# Mutations in a minibinder designed against a DUF2513 protein

The target was a DUF2513 domain-containing protein from Cyanophyceae, possibly a single domain of it, and the binder was a helical protein of 94 residues.

Target sequence: MKRNWDLLRWILNQAESCDAGYPIVVTDKAQYSSRHYKLNIGEHNFEEVCEHILLLGDAGFAEVRDLGRGFDAPSGVVIDRLTMTGHDFLDTARDDTRWKKVMAIVQEKGGAVTIGVLIQILSTLMKQSFGL

Starting binder sequence: DLKDYFEDLEVLYLILKSYNKDAPNKHLKKIVKLLKKINKILLNKEDKKSYKKMSKKAKKYIKLIKKDKKVDRKIKFLAEDAKEVLKEIKKIIQ

Folding the sequences together gives this model.
């Protein structure tokens, strides 16, 4: 599975809106209570969303829990909270104009950039918007 | 309906179990064990008396966890939600 930077940004944006003291739950149980389940994945693939949430954990953007995968148990993932680094990334990535520029640069480089390089590109473009 | 609340309880069990694995707490351990038993009672369609007995015990430990200053706020909220789900299930099977 290839990393989908648009999906990572989308998940972070959804997670930020759920800062009411409850973790965000993504599960294959479609009827999980609206009190606990604030993330509507819409037409996104369930397994892809779960894998990208785990990638956010790997990147240090979120504290996450893997509930497991299997036939006989609920499958899913939990986002406990965003980290400071996750919030900082989302703040630099939220602007659609800046994000489109970043994605164009990523595509020019053949689509294979590290998260560190992506953050540097975002920081550079953000500094430019401040006249730095 | 009963299926929706059963699914809620299964998800809450898994989440609370995961929290107890990372930061064990004596009351949370009891809640997790009782929720597992309750899920089996509901899955196997066992008698209402068994459900009510286990549910009452779980609610007791949920009250204790809510008073425990060492327990993370998120765990307390999830435990309270489990209590509410148990209450709704009781209304349905009554």
């Amino acid at each position: 599975m290839k990393r989908n930077w648009d999906l990572l940004r989308w998940i972070l944006n959804q997670a930020e809106s759920c800062d009411a003291g409850y973790p965000i739950v993504v599960t294959d149980k479609a009827q999980y209570s609206s009190r606990h389940y604030k993330l509507n994945i819409g037409e996104h693939n369930f397994e892809e969303v779960c894998e990208h949430i785990l990638l956010l954990g790997d990147a240090g953007f979120a504290e996450v829990r893997d509930l497991g995968r299997g036939f006989d148990a609920p499958s899913g993932v939990v986002i406990d909270r965003l980290t400071m680094t996750g919030h900082d990334f989302l703040d630099t990535a939220r602007d659609d104009t800046r994000w489109k520029k970043v994605m164009a640069i990523v595509q020019e480089k053949g689509g294979a950039v590290t998260i560190g390089v992506l953050i540097q590109i975002l920081s550079t473009l953000m500094k430019q918007s401040f006249g730095l | 309906d009963l299926k929706d609340y059963f699914e809620d309880l299964e998800v809450l069990y898994l989440i609370l179990k995961s929290y107890n694995k990372d930061a064990p707490n004596k009351h949370l351990k009891k809640i997790v064990k009782l929720l597992k038993k309750i899920n089996k009672i509901l899955l196997n369609k066992e008698d209402k008396k068994s459900y009510k007995k286990m549910s009452k015990k779980a609610k007791k430990y949920i009250k204790l966890i809510k008073k425990d200053k060492k327990v993370d706020r998120k765990i307390k909220f999830l435990a309270e939600d489990a209590k509410e789900v148990l209450k709704e299930i009781k209304k349905i099977i009554q």

The site combined strands and loops. Binder helix 1 lay across target V25, T27, L67 and V78 and reached the charged R65 and D80, while helix 4 met the target loop from G21 to P23. Every structure and outcome described here was predicted by computation, not measured. Each round mutated the parent sequence, meaning the best binder so far.

## Round 1: V11F and R73S

Binder V11, in helix 1, rested on target T27, K29 and P74, while R73, in helix 4, grazed target G21. The variant was inferior by the score. F11 reached target V25, T27, Y32 and L67, and S73 made no lasting contact. Binder L14 and I15 lost contacts, suggesting that the bulky ring displaced its neighbours.

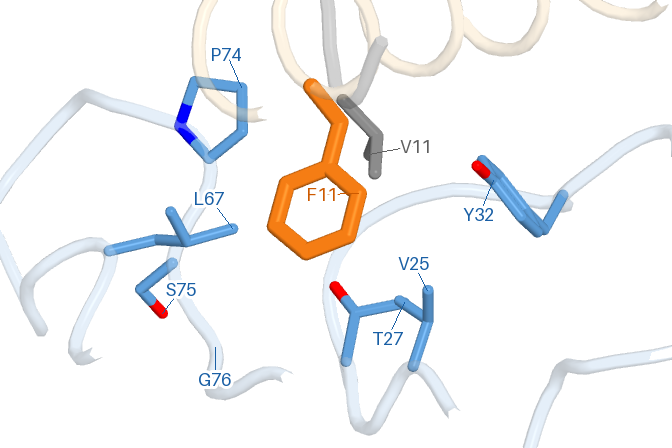
V11F (old side chain gray, new orange) is shown with target V25, T27, Y32 and L67 (blue). Here and below, any dashes link polar atoms that lie close in one sampled model; the text counts only contacts that most of the models share.

## Round 2: Y19R and K74I

In helix 1, Y19 lay against target R65 and hydrogen-bonded to D80; in helix 4, K74 covered target G21 to P23. This pair gave a far poorer predicted binder, with no reliable placement. An arginine beside target R65 may have been repelled, although K74I could also have been responsible.

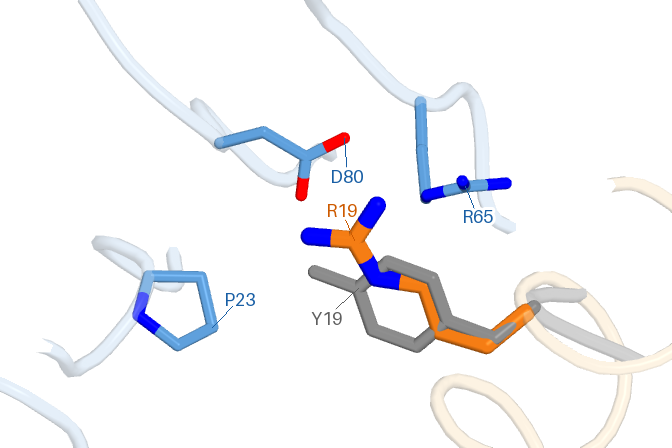
Y19R is overlaid on the parent's pose with target P23, R65 and D80.

## Round 3: L12H, L14Y and L78K

Binder L12 brushed target Y32, L14 met target P74, and L78, in helix 4, sat on target P23. By the score, the result was far inferior. Its docking was uncertain, perhaps because more polar side chains suited these nonpolar contacts badly.

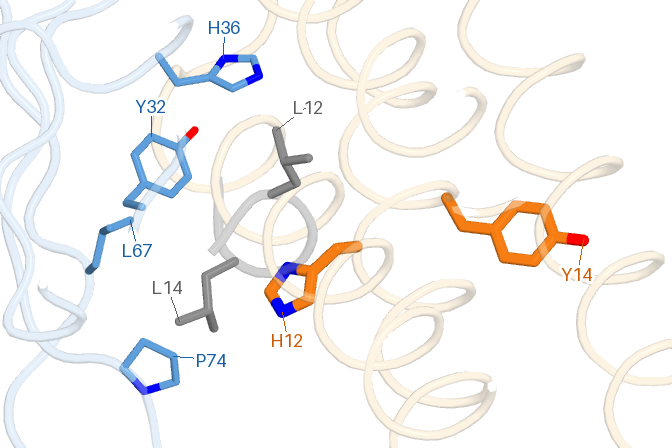
L14Y and L12H are overlaid on the parent's pose with target Y32, L67 and P74.

## Round 4: I15E and S18R

Binder I15 occupied the hydrophobic patch of target V25, L67 and V78, and S18 hydrogen-bonded to target R65. The mutant was a much poorer predicted binder and could not be placed confidently. Burying a carboxylate and bringing two arginines together were both plausible penalties.

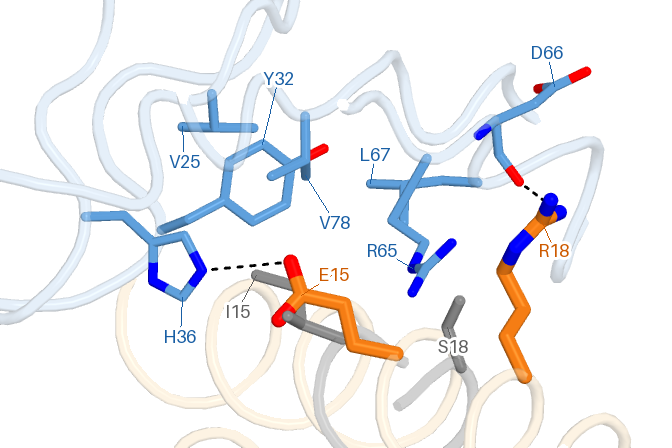
I15E and S18R appear with target V25, R65, L67 and V78.

## Round 5: V11L and S18T

These mutations enlarged V11, which touched target T27, K29 and P74, and S18, the partner of target R65. The variant was comparable by the score, and the parent sequence was retained. L11 settled on target V25 and T27, and the T18 backbone still bonded to R65. Modest enlargement seemed tolerable here.

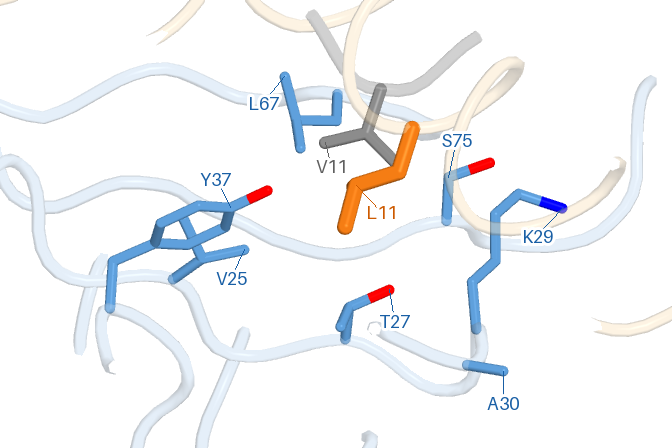
V11L is shown with target V25, T27 and K29.

## Round 6: D4Q, L12V and L78P

Binder D4 had no persistent contact, L12 skimmed target Y32, and L78 lay on target P23. A poorer predicted binder resulted. Q4 grazed target Q31, while V12 and P78 sat against the same partners as before. The contacts did not explain the decline, but proline may have distorted helix 4.

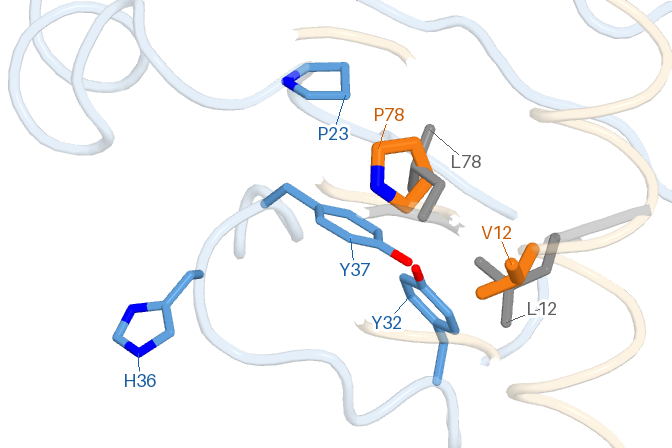
L78P and L12V appear with target P23 and Y32.

## Round 7: V11N and D22Y

Binder V11 contacted target T27, K29 and P74, and D22, in helix 1, formed a salt bridge with target R65. The double mutant was far inferior by the score, and its position was unresolved. Losing either the nonpolar packing or the charge pair could account for this.

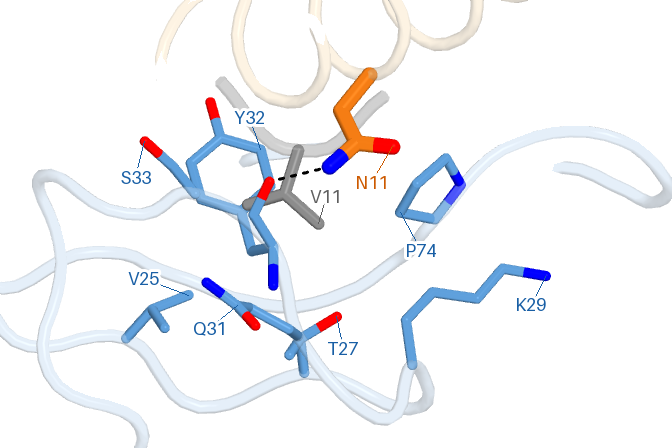
V11N is shown with target T27, K29 and P74.

## Round 8: L12K, L14M and S18L

In the parent sequence, these positions met target Y32 (lightly), P74 and R65, respectively. The new sequence was a far poorer predicted binder, lacking a dependable pose. Leucine may have crowded target R65, though the mutations were not separated.

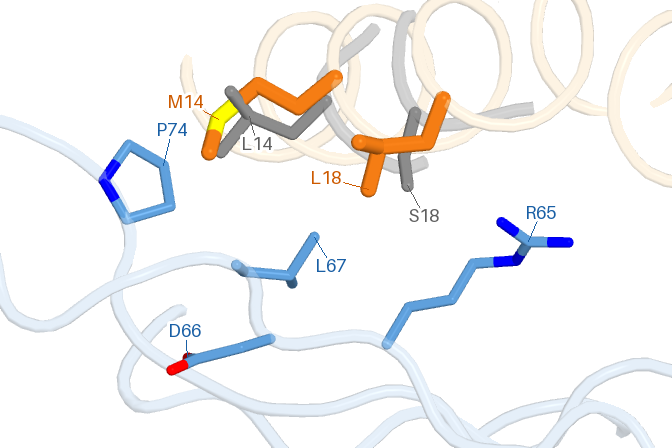
L14M and S18L appear with target R65, L67 and P74.

## Round 9: I15V, L35A and L43H

Binder I15 touched target V25, L67 and V78, whereas L35 and L43, in helix 2, had no regular partners. This variant was superior by the score and became the parent sequence. V15 kept V25 and L67, and A35 and H43 stayed off the interface. Target Y37 now hydrogen-bonded to binder D8 and packed against V11. The smaller valine may have let helix 1 reseat, but helix 2 could also have contributed.

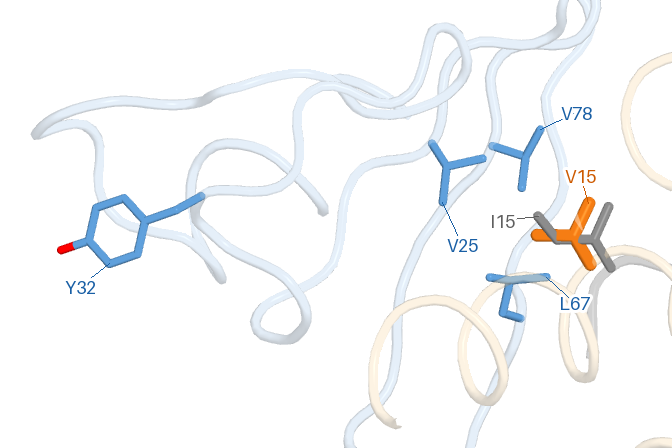
I15V is shown with target V25, L67 and V78.

## Round 10: L12Y, V15I and N39A

Binder L12 now leaned on target Y37, V15 lay on target V25 and L67, and N39, in helix 2, had no stable contact. The combination was a much poorer predicted binder. Y12 met target Y32 instead, and I15 regained target V78, but binder D8 lost its bonds to target S33 and R35. Restoring isoleucine may have undone the new seating.

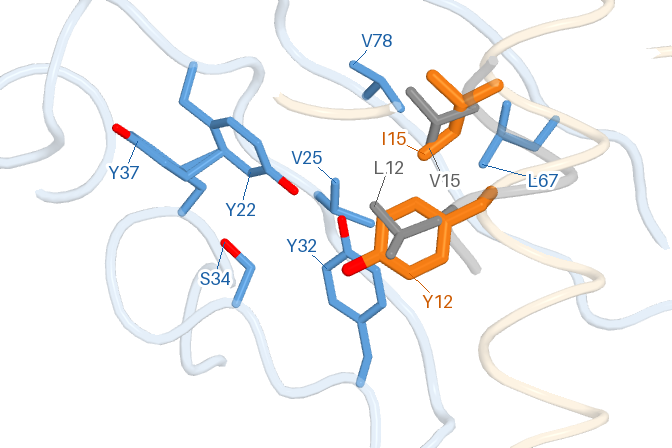
V15I and L12Y appear with target V25, Y32, Y37 and V78.

## Round 11: E7D and D8N

In helix 1, E7 touched target K29 and bonded to the A30 backbone, while D8 hydrogen-bonded to target S33 and Y37 and paired with R35. The variant proved inferior by the score. D7 kept only K29, N8 turned to target Q31 and Y32, and binder V11, L12 and L78 all left target Y37. The charge of D8 had probably helped organize this loop.

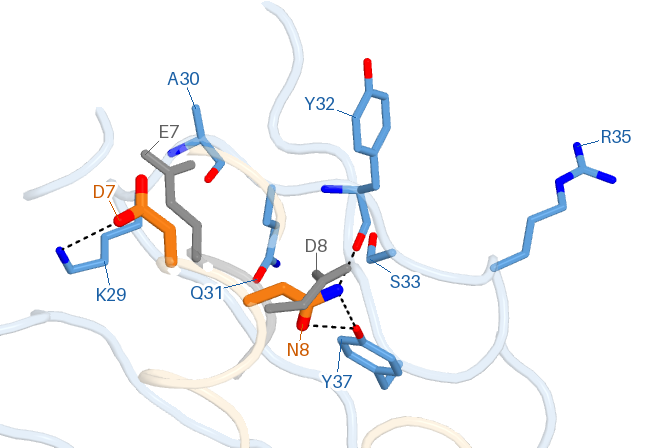
D8N and E7D are shown with target K29, S33, R35 and Y37.

## Round 12: E10Y, L14I and K40L

Binder E10 grazed target K29, L14 brushed target L67, A73 and P74, and K40, in helix 2, had no steady partner. The outcome was a poorer predicted binder. Y10 engaged target D72 to P74, and I14 packed against L67 and P74. However, binder E7 released target A30 and D8 released target Y37, apparently an unfavourable exchange.

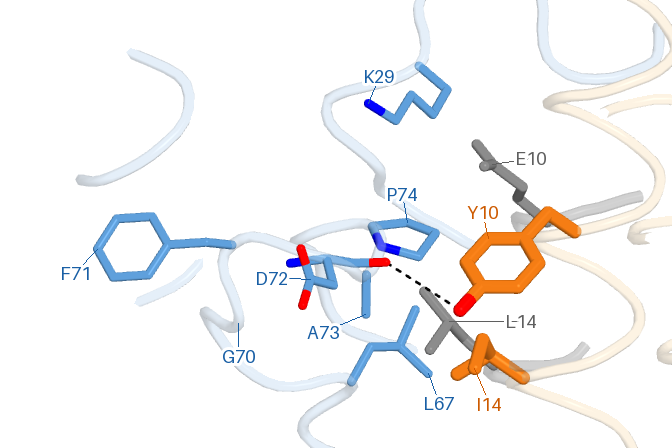
L14I and E10Y appear with target L67, D72, A73 and P74.

## Round 13: L12Y, V15I and S18T

Binder L12 contacted target Y37, V15 met target V25 and L67, and S18 bonded to target R65. By the score, this variant was far inferior, with no trustworthy pose. It shared L12Y and V15I with round 10, casting suspicion on one or both.

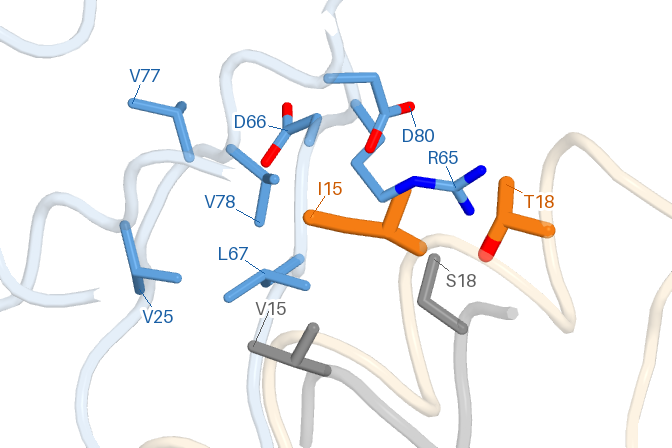
V15I and S18T are overlaid on the parent's pose with target V25, R65 and L67.

## Round 14: E7D and L12Y

Binder E7 reached target K29 and A30, and L12 rested on target Y37. Together the mutations gave a better predicted binder, which was carried forward. D7 packed on A30, while Y12 and binder D8 both lay against Y37. Aromatic packing may have helped. Since both mutations had appeared in inferior variants, those declines probably involved their companions, D8N and V15I.

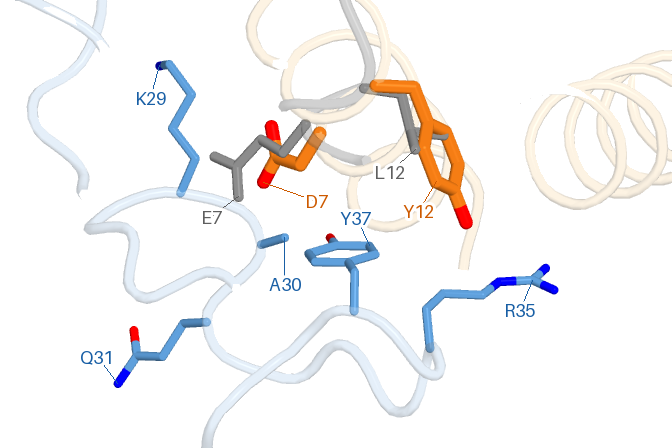
E7D and L12Y are shown with target K29, A30 and Y37.

## Round 15: D7S and F77N

Binder D7 touched target A30, and F77, in helix 4, covered target G21 and Y22. The variant was superior by the score and replaced the parent sequence. S7 hydrogen-bonded to the backbone of target K29, and N77 to that of G21, while still packing on A30 and Y22, respectively. Short polar side chains appeared to suit these exposed loop backbones, although neither was tested alone.

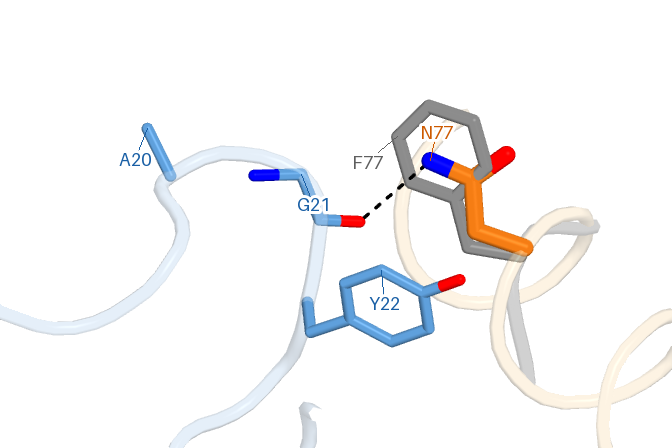
F77N appears with target A20, G21 and Y22.

## Round 16: V11T and D81R

Binder V11 sat on target T27 and Y37, and D81, in helix 4, hydrogen-bonded to target Y22. This was a far poorer predicted binder. T11 met target V25 and Y37, and R81 touched Y22 without the bond. A partly buried hydroxyl or a positive charge near target R35 may have been costly.

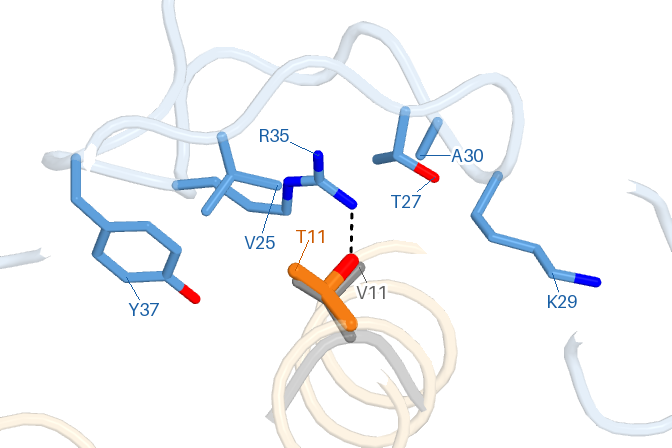
V11T is shown with target V25, T27 and Y37.

## Round 17: Y19M and R73L

Binder Y19 lay on target P23 and R65 and bonded to D80, while R73 skimmed target A20 and G21. The mutant was far inferior by the score. M19 preserved the packing but not the bond, and L73 only grazed G21, so the missing hydroxyl was the likelier cause.

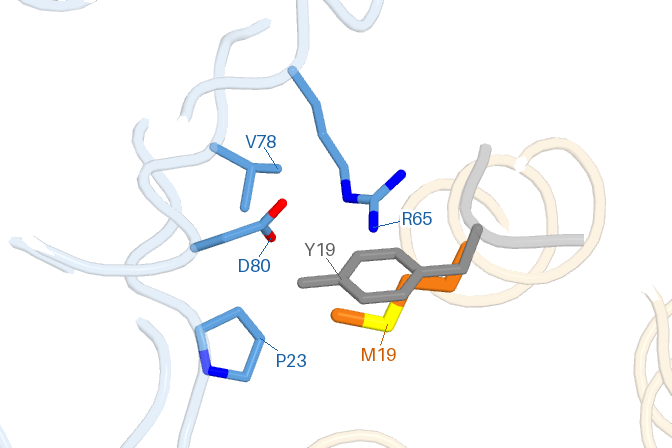
Y19M appears with target P23, R65 and D80.

## Round 18: D81E and E84Q

In helix 4, D81 bonded to target Y22, and E84 had no consistent contact. The result was an equivalent predicted binder and was not adopted. E81 touched target Y22 and R35 and bonded to the H36 backbone, seemingly trading one polar contact for another. Q84 remained unengaged.

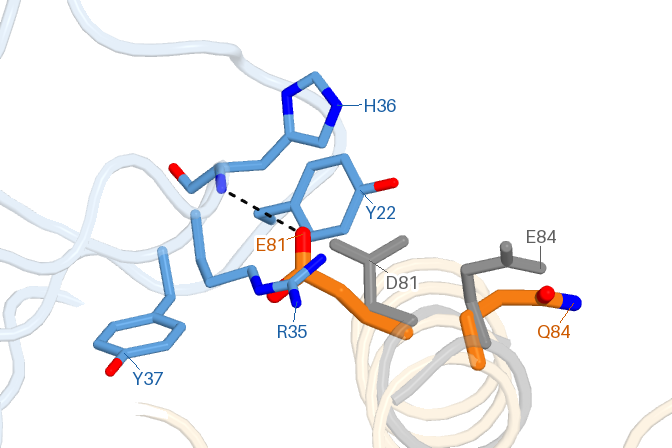
D81E and E84Q are shown with target Y22, R35 and H36.

## Round 19: S18A and D81F

Binder S18 bonded through its backbone to target R65, and D81 bonded to target Y22. By the score, the pair was far inferior. A18 only brushed target R65 to L67, and F81 moved onto target Y37. Nonpolar contact apparently did not make up for the lost hydrogen bonds.

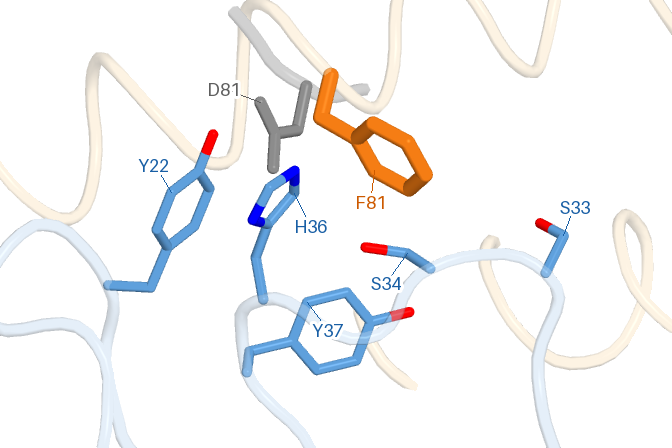
D81F appears with target Y22, H36 and Y37.

## The final design

The best design came from round 15 and carried E7S, L12Y, I15V, L35A, L43H and F77N. It was a far better predicted binder than the start, with a confidently modelled interface.

Final binder sequence: DLKDYFSDLEVYYLVLKSYNKDAPNKHLKKIVKLAKKINKILHNKEDKKSYKKMSKKAKKYIKLIKKDKKVDRKIKNLAEDAKEVLKEIKKIIQ

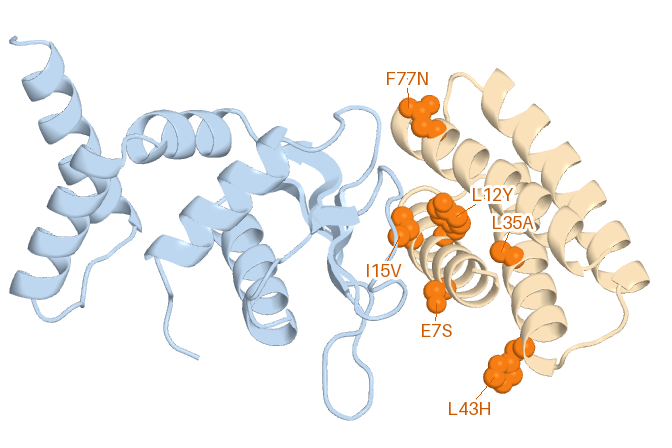
The final complex shows the target in pale blue and the binder in pale orange, with mutated side chains as orange spheres.

## What the predictions favoured

Because mutations came in groups, these preferences were inferred. On helix 1, the predictions favoured aspartate at position 8 for target S33, R35 and Y37, a modest aliphatic residue at 11, tyrosine at 12 against target Y37, and valine at 15 against target L67. Around target R65 and D80, they favoured keeping binder S18, Y19 and D22.

The target's loop backbones suited short polar residues at binder positions 7 and 77. On helix 4, K74 and L78 covered target P23, and an acidic residue at 81 suited target Y22.

The predictions argued against aromatic or polar residues at binder position 11, a charge or restored isoleucine at 15, arginine facing target R65, proline at 78, and extra packing gained at the expense of the hydrogen bonds from D8 and Y19.